# Tuning a minibinder against a Vibrio plasmid stabilization protein

The target is a plasmid stabilization system protein from Vibrio. Its binding site is mostly helical, with some strands and loops, and mixes hydrophobic side chains with polar ones, including several glutamates.

Target sequence: MTGTILIQYTETFENSLNDSIEHLSQWEEEHRVIEGIESLLDSFEENVSQNPHMYSRCADLVSLGVKNIREYKKSGFRLLYEVHDNKTVYGLILLRQKQDISMALIDYCIIHK

The starting minibinder has 82 residues and three helices: FNKGSPEYQRLWQHLRLLRTGEQLARAARIIAVLRAEAIGLYEQYKALVASPDDSDANRALARSVLAELNEVNFALIRTQVQ

Predicted starting complex, target first:
Amino acid sequence: MTGTILIQYTETFENSLNDSIEHLSQWEEEHRVIEGIESLLDSFEENVSQNPHMYSRCADLVSLGVKNIREYKKSGFRLLYEVHDNKTVYGLILLRQKQDISMALIDYCIIHK
Amino acid sequence: FNKGSPEYQRLWQHLRLLRTGEQLARAARIIAVLRAEAIGLYEQYKALVASPDDSDANRALARSVLAELNEVNFALIRTQVQ
């Protein structure tokens, strides 16, 4: 039974979210950027709570040999997440759709931006 | 940006409430191993990209190294919630 879906976000997700706010606030009012991201998370959480497998695997990552990562794309963002045991959803990293995924991983995991 | 704003604080508190705690000792050992692997793969990738060798074999090796690096980096991220 998969009645309750648990959603958890990583520290990398928090850091990447903050970097997106910093970047986008250069061109839009900060409160609108933040509210847009909040709306993104609300819809993501609602939808994956109903069906954690609702969104497809990230094709770019499948091409790179990483097959377990799913993506939610909305409003120019790409939210990368993983489903564990059909009951837990891990929000791993938040990127803008134009960002290179591999280079972002290097930045957050090795260079530690 | 202004991290003191009510909008940001509401979003930040939401994220912190959904974040799990860490198991410090066991996680630290696993993280150290994974970081060492990631650093080594990243150095190898940089060397392959910097090489003047643009052969299909070198490009295929660089792609293979990057694929392994991506897996290790996602494993590092997973340690933050497992």

Every structure and binding outcome here comes from a computed prediction of the interface, not a measurement. Each design makes substitutions in the binder and is compared with the baseline, the best design so far.

1. What happens with Tyr42→Gln and Phe74→Met together? Tyr42, in helix 2, rests against target Ile106 and Ile110. Phe74, in helix 3, sits among target Leu61, Val66, Ile69, Leu92 and Leu105. Result: predicted affinity is much lower, and the start remains the baseline. Gln42 keeps both isoleucine contacts, but Met74 loses Leu61 and Leu92. Methionine may fill this hydrophobic patch less well, though either substitution could be responsible.

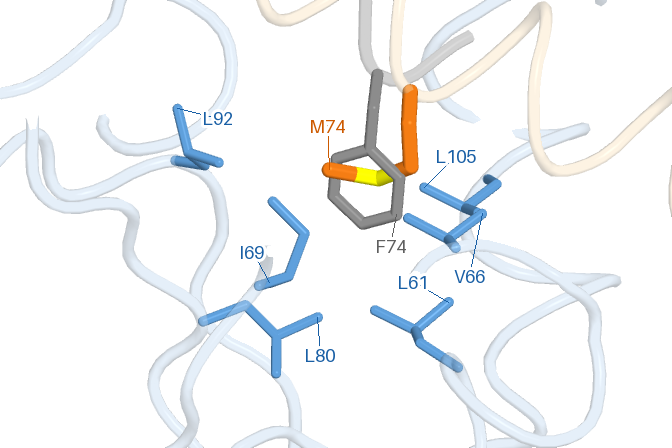
Phe74→Met near target Leu61, Val66, Ile69, Leu92 and Leu105, with the old side chain gray, the new one orange and target residues blue. In every panel, a dashed line is a polar contact in that particular model; the description keeps to bonds found in a majority of the models.

2. What does Asn73→Tyr do? Asn73 lies in helix 3, against target Leu105 and Cys109. Result: the modelled interaction gets far weaker, so asparagine stays. The complex cannot be placed reliably, leaving the new contacts unknown. A plausible reason is that the ring needs more room than this spot offers.

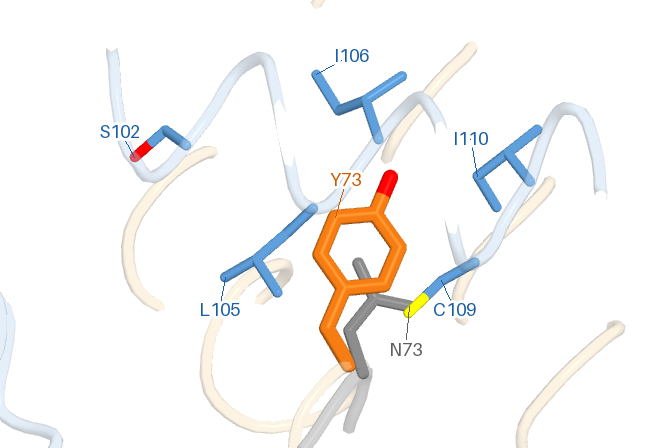
Asn73→Tyr beside target Leu105, Ile106 and Cys109.

3. How does Val81→Ala fare? Near the end of helix 3, Val81 touches target Thr10 and Tyr90. Result: predicted affinity decreases, and the baseline holds. Ala81 only grazes target Glu11, while binder Gln80 loses its packing against Thr10 and binder Arg19 its salt bridge to Glu11. Alanine is probably too short to seat this end of the helix.

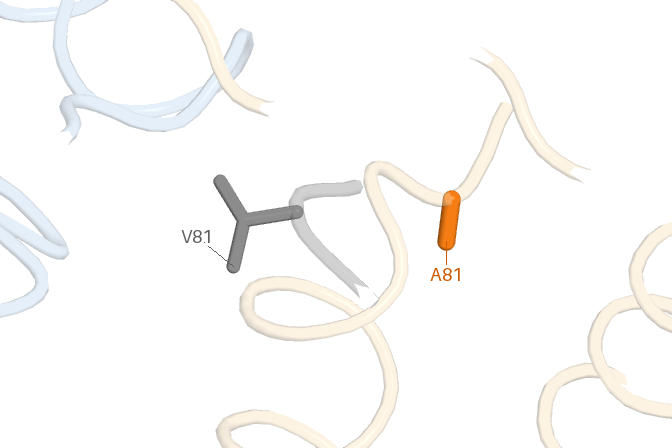
Val81→Ala, with the old binder laid onto the new pose and no target residue close enough to draw.

4. What follows from Arg16→Gln? In the loop after helix 1, Arg16 forms a salt bridge with target Glu14. Result: predicted affinity is about the same, and arginine is retained. Gln16 hydrogen-bonds to the same glutamate, which suggests that a neutral donor can stand in for the charge.

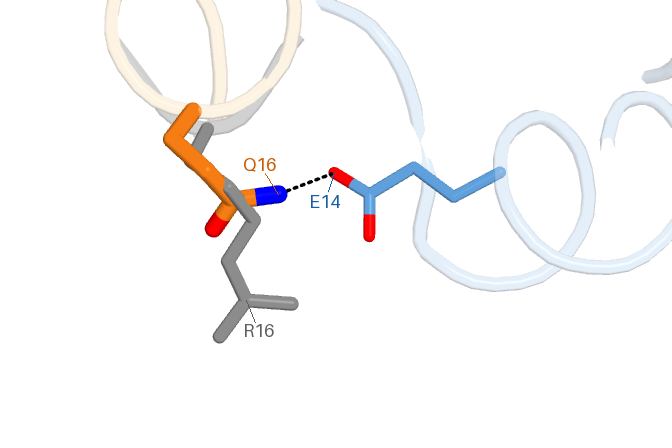
Arg16→Gln next to target Glu14.

5. What is the effect of Ile77→Phe? From helix 3, Ile77 nestles among target Thr10, Thr12, Leu92 and Cys109. Result: predicted affinity decreases sharply, and the substitution is dropped. No dependable pose emerges. The rigid ring may be too large for a space that accommodates isoleucine.

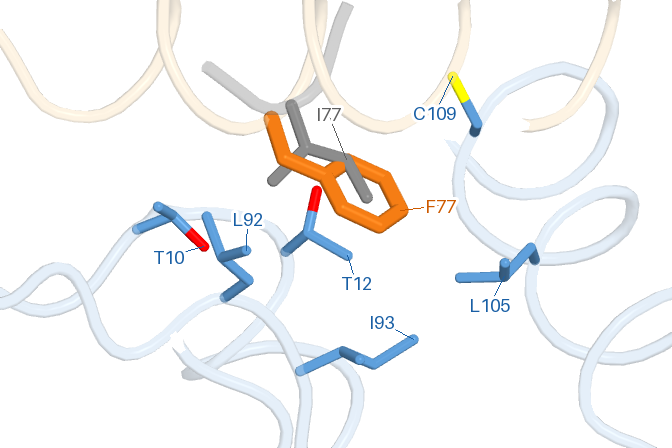
Ile77→Phe among target Thr10, Thr12, Leu92 and Cys109.

6. And Val81→Arg? This puts a long, charged side chain where valine meets target Thr10 and Tyr90. Result: the modelled interaction gets weaker, so valine stays. Arg81 reaches Tyr90, but neither it nor binder Gln80 lies snugly against Thr10. Alanine lost that packing too, suggesting that valine's compact, branched shape suits this corner.

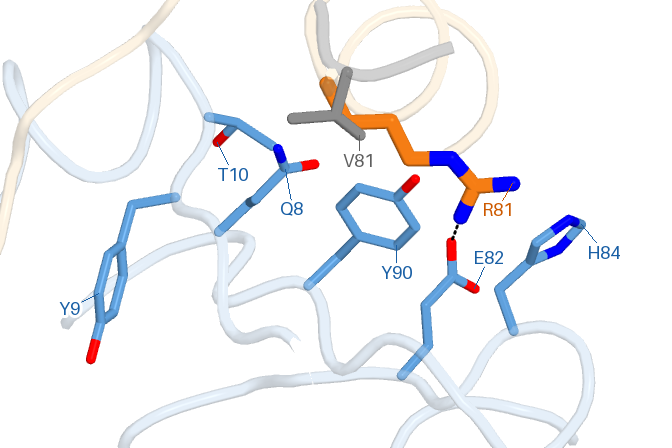
Val81→Arg near target Thr10, Glu82 and Tyr90.

7. What comes of Leu15→Val? Leu15, in helix 1, contacts target Tyr9, Phe13, Glu14 and Leu17. Result: predicted affinity is higher, and this design becomes the baseline. Val15 keeps only Tyr9, and binder Arg19 loses its salt bridge to target Glu14, while binder Leu11 gains target Ile37. A shorter side chain may let the helix settle differently, but the contacts alone do not explain the gain.

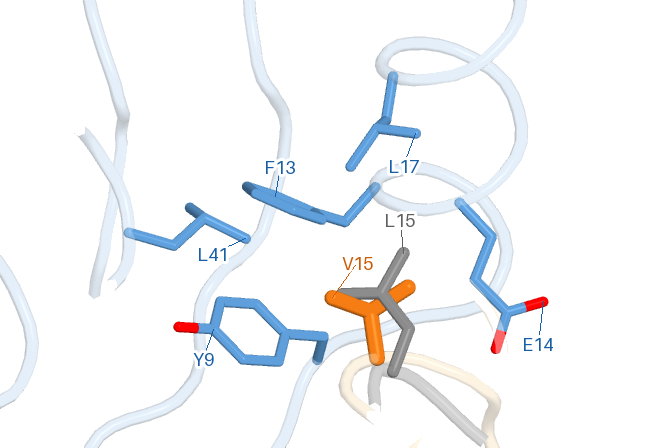
Leu15→Val beside target Tyr9, Phe13, Glu14 and Leu17.

8. How do Tyr8→Leu and Phe74→Glu behave as a pair? Tyr8, in helix 1, hydrogen-bonds to target Asn18 and leans on Ile21. Phe74 occupies the hydrophobic patch around target Ile69 and Leu92. Result: predicted affinity is far lower, and neither is kept. There is no trustworthy pose to inspect. Burying a carboxylate among nonpolar side chains is probably costly, though losing the tyrosine could also matter.

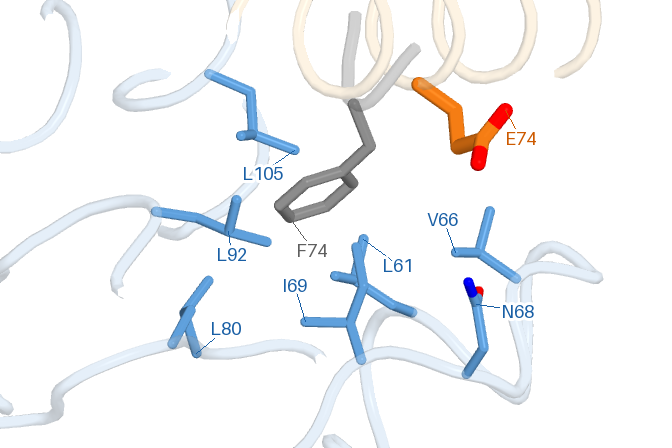
Phe74→Glu among target Leu61, Val66, Ile69, Leu92 and Leu105.

9. What if Arg35→Val accompanies Asn73→Tyr? Arg35, in helix 2, hydrogen-bonds to the target backbone at Cys109 and Ile110, while Asn73 touches target Leu105 and Cys109. Result: the modelled interaction gets much weaker, leaving the baseline in place. The binder's placement is again uncertain. Tyr73 did similar damage alone in design 2, so it could account for this outcome without Val35.

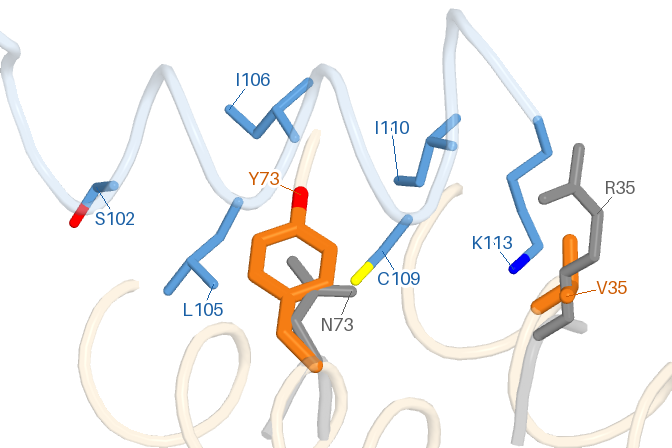
Asn73→Tyr and Arg35→Val near target Leu105, Cys109, Ile110 and Lys113.

10. Where do Arg10→Asn and Ile77→Val lead? Arg10, in helix 1, makes a salt bridge with target Glu38, and Ile77 meets target Thr10, Thr12, Leu92 and Cys109. Result: predicted affinity is lower, and both are set aside. Asn10 has no consistent partner, Val77 no longer reaches Cys109, and binder His14 loses target Glu45. Lost charge pairing and looser packing are both plausible causes, and this design cannot separate them.

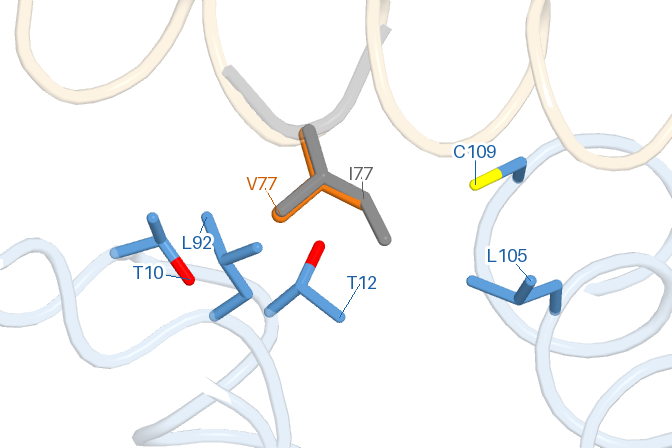
Ile77→Val with target Thr10, Thr12, Leu92 and Cys109.

11. What does Phe1→Leu change? The binder's first residue lies across target Asn18, Ile21, Glu22 and Glu30, with a backbone hydrogen bond to Glu22. Result: predicted affinity is essentially unchanged, and the baseline keeps phenylalanine. Leu1 gives up Glu30 and the hydrogen bond but holds the other contacts, so an aromatic ring seems unnecessary here.

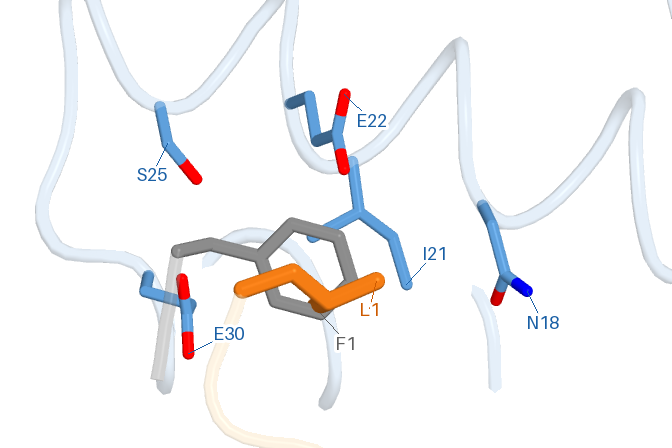
Phe1→Leu near target Asn18, Ile21, Glu22 and Glu30.

12. How does the interface respond to Trp12→Ala? Trp12 extends from helix 1 onto target Glu14. Result: the modelled interaction gets stronger, and Ala12 joins Val15 in the baseline. Alanine hardly reaches Glu14, but binder Val15 now rests against that residue. The bulky indole may have been an awkward neighbor for the glutamate, crowding it or shielding it from water.

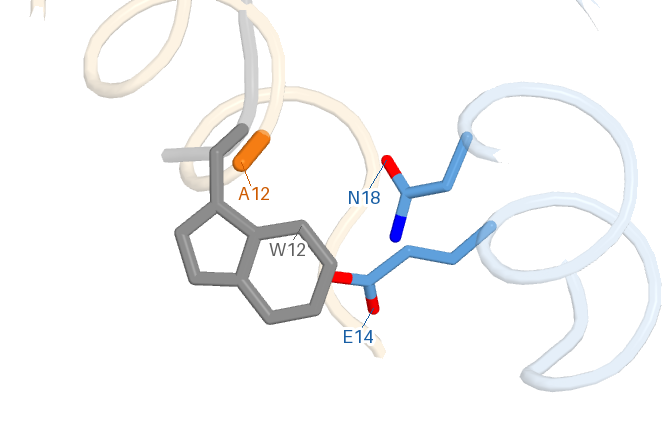
Trp12→Ala beside target Glu14 and Asn18.

13. What about Ala67→Gly with Leu76→Ile? Both sit in helix 3, where Ala67 just brushes target Leu64 and Leu76 skims target Cys109. Result: predicted affinity increases, and both substitutions enter the baseline. Gly67 makes only glancing contact with target Leu64 and Val66. Ile76 now sits against Cys109, and binder Arg35 gains a hydrogen bond to that residue's backbone. A closer fit there may explain the gain, but neither substitution is tested alone.

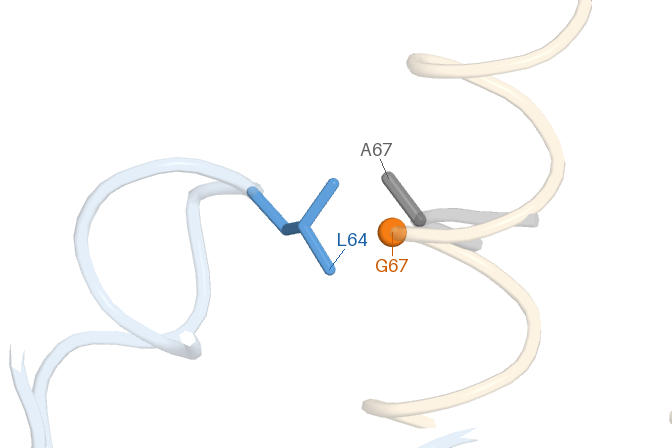
Ala67→Gly next to target Leu64.

14. How does Ala12→Leu compare? The baseline's alanine has only faint contact with target Glu14. Result: the modelled interaction is about as strong as before, so alanine remains. Leu12 contacts Glu14 while binder Val15 lets go of it, possibly an even trade. The position seems to accept a medium side chain more readily than tryptophan.

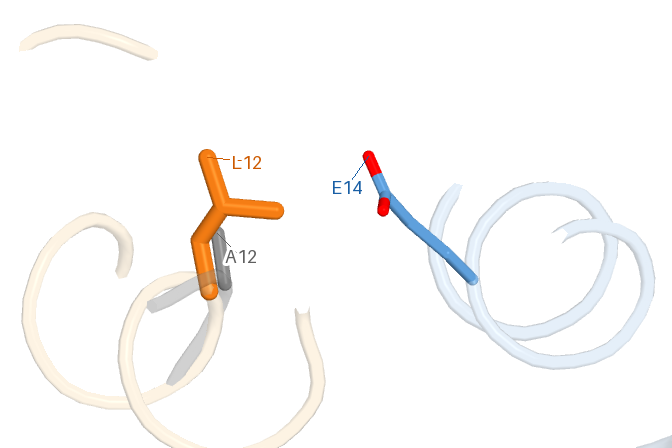
Ala12→Leu beside target Glu14.

15. What happens with Arg35→Met and Arg78→Ser? Arg35 hydrogen-bonds to the backbone of target Cys109 and Ile110, and Arg78, in helix 3, forms a salt bridge with target Glu82. Result: predicted affinity holds roughly level, and the baseline is unchanged. Met35 lies against target Lys113, and Ser78 hydrogen-bonds to Glu82. The new contacts may replace the old, or one substitution may offset the other.

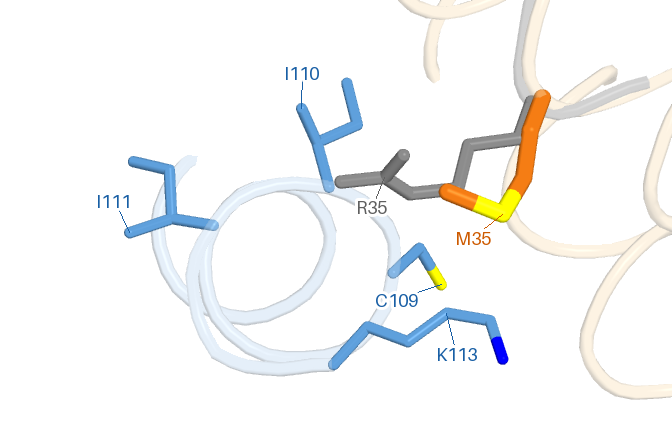
Arg35→Met near target Cys109, Ile110 and Lys113.

16. What does Ile77→Trp bring? It exchanges the branched side chain touching target Thr10, Thr12, Leu92 and Cys109 for an indole. Result: predicted affinity is much lower, and isoleucine stays. Trp77 hydrogen-bonds to Thr12 and reaches target Ile93 and Leu105, but loses Thr10 and Cys109. Binder Asn70 also parts from target Ser102 and Leu105. Given the phenylalanine result, a large ring here probably pushes helix 3 out of position.

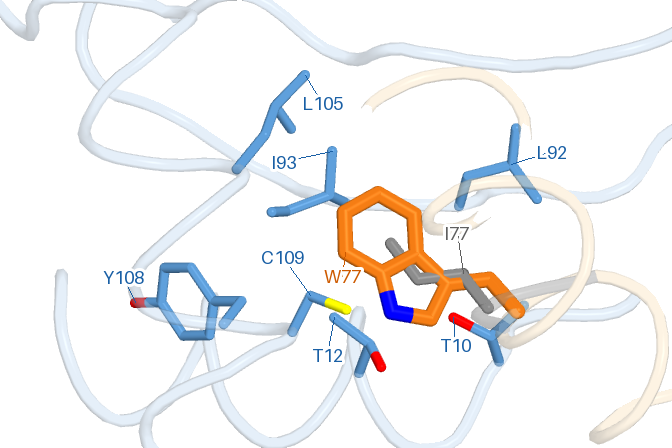
Ile77→Trp among target Thr12, Leu92, Ile93 and Leu105.

17. How does Val15→Leu fare in the current baseline? Val15 now touches target Tyr9, Phe13 and Glu14. Result: the modelled interaction gets weaker, and valine is kept. Leu15 touches the same residues, but binder Leu11 loses target Ile37 and binder Arg19 loses its salt bridge to target Glu11. The Ile37 contact arrived with valine in design 7, supporting the idea that this position affects how helix 1 sits.

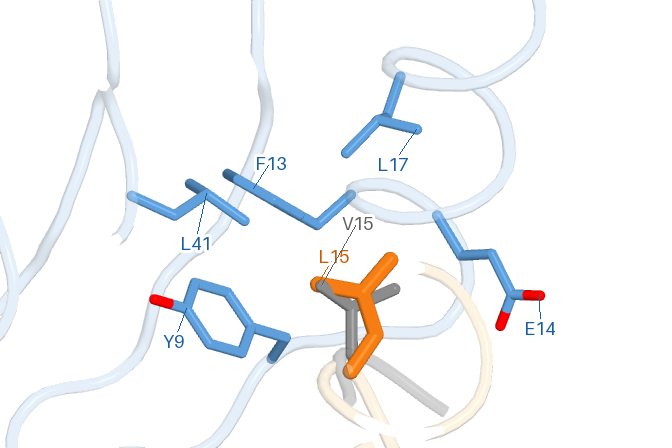
Val15→Leu beside target Tyr9, Phe13, Glu14 and Leu17.

Design 13 is the best overall, with far higher predicted affinity than the start and a confidently modelled interface. It carries Trp12→Ala, Leu15→Val, Ala67→Gly and Leu76→Ile.

Final sequence: FNKGSPEYQRLAQHVRLLRTGEQLARAARIIAVLRAEAIGLYEQYKALVASPDDSDANRALARSVLGELNEVNFAIIRTQVQ

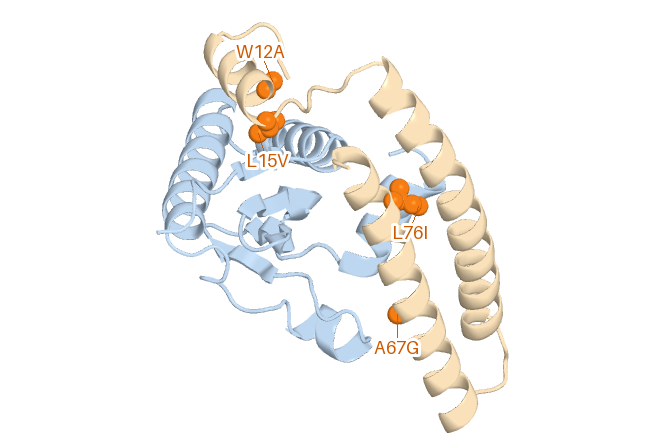
The final complex, with the target pale blue, the binder pale orange and the side chains that differ from the start as orange spheres.

So what does this target want from a binder? The predictions favor a closely fitted helix 3. That means Phe74 in the target's hydrophobic patch, Ile77 between target Thr10 and Cys109, a compact residue such as Asn73 against target Leu105, and Val81 on target Thr10 and Tyr90. Binder Gly67 and Ile76 are favored as a pair, and Tyr42 covers target Ile106 and Ile110 from helix 2.

On helix 1, the predictions favor valine at position 15 and alanine or leucine at 12, with Tyr8 on target Asn18 and Leu11 reaching target Ile37. The case for binder Tyr8, Tyr42 and Phe74 rests on contacts and paired substitutions only. There is latitude for leucine at position 1 and glutamine at 16.

The predictions disfavor aromatic rings at binder positions 73 and 77 most clearly, and probably a negative charge at 74. Milder choices to avoid are tryptophan at 12, leucine at 15, and alanine or arginine at 81.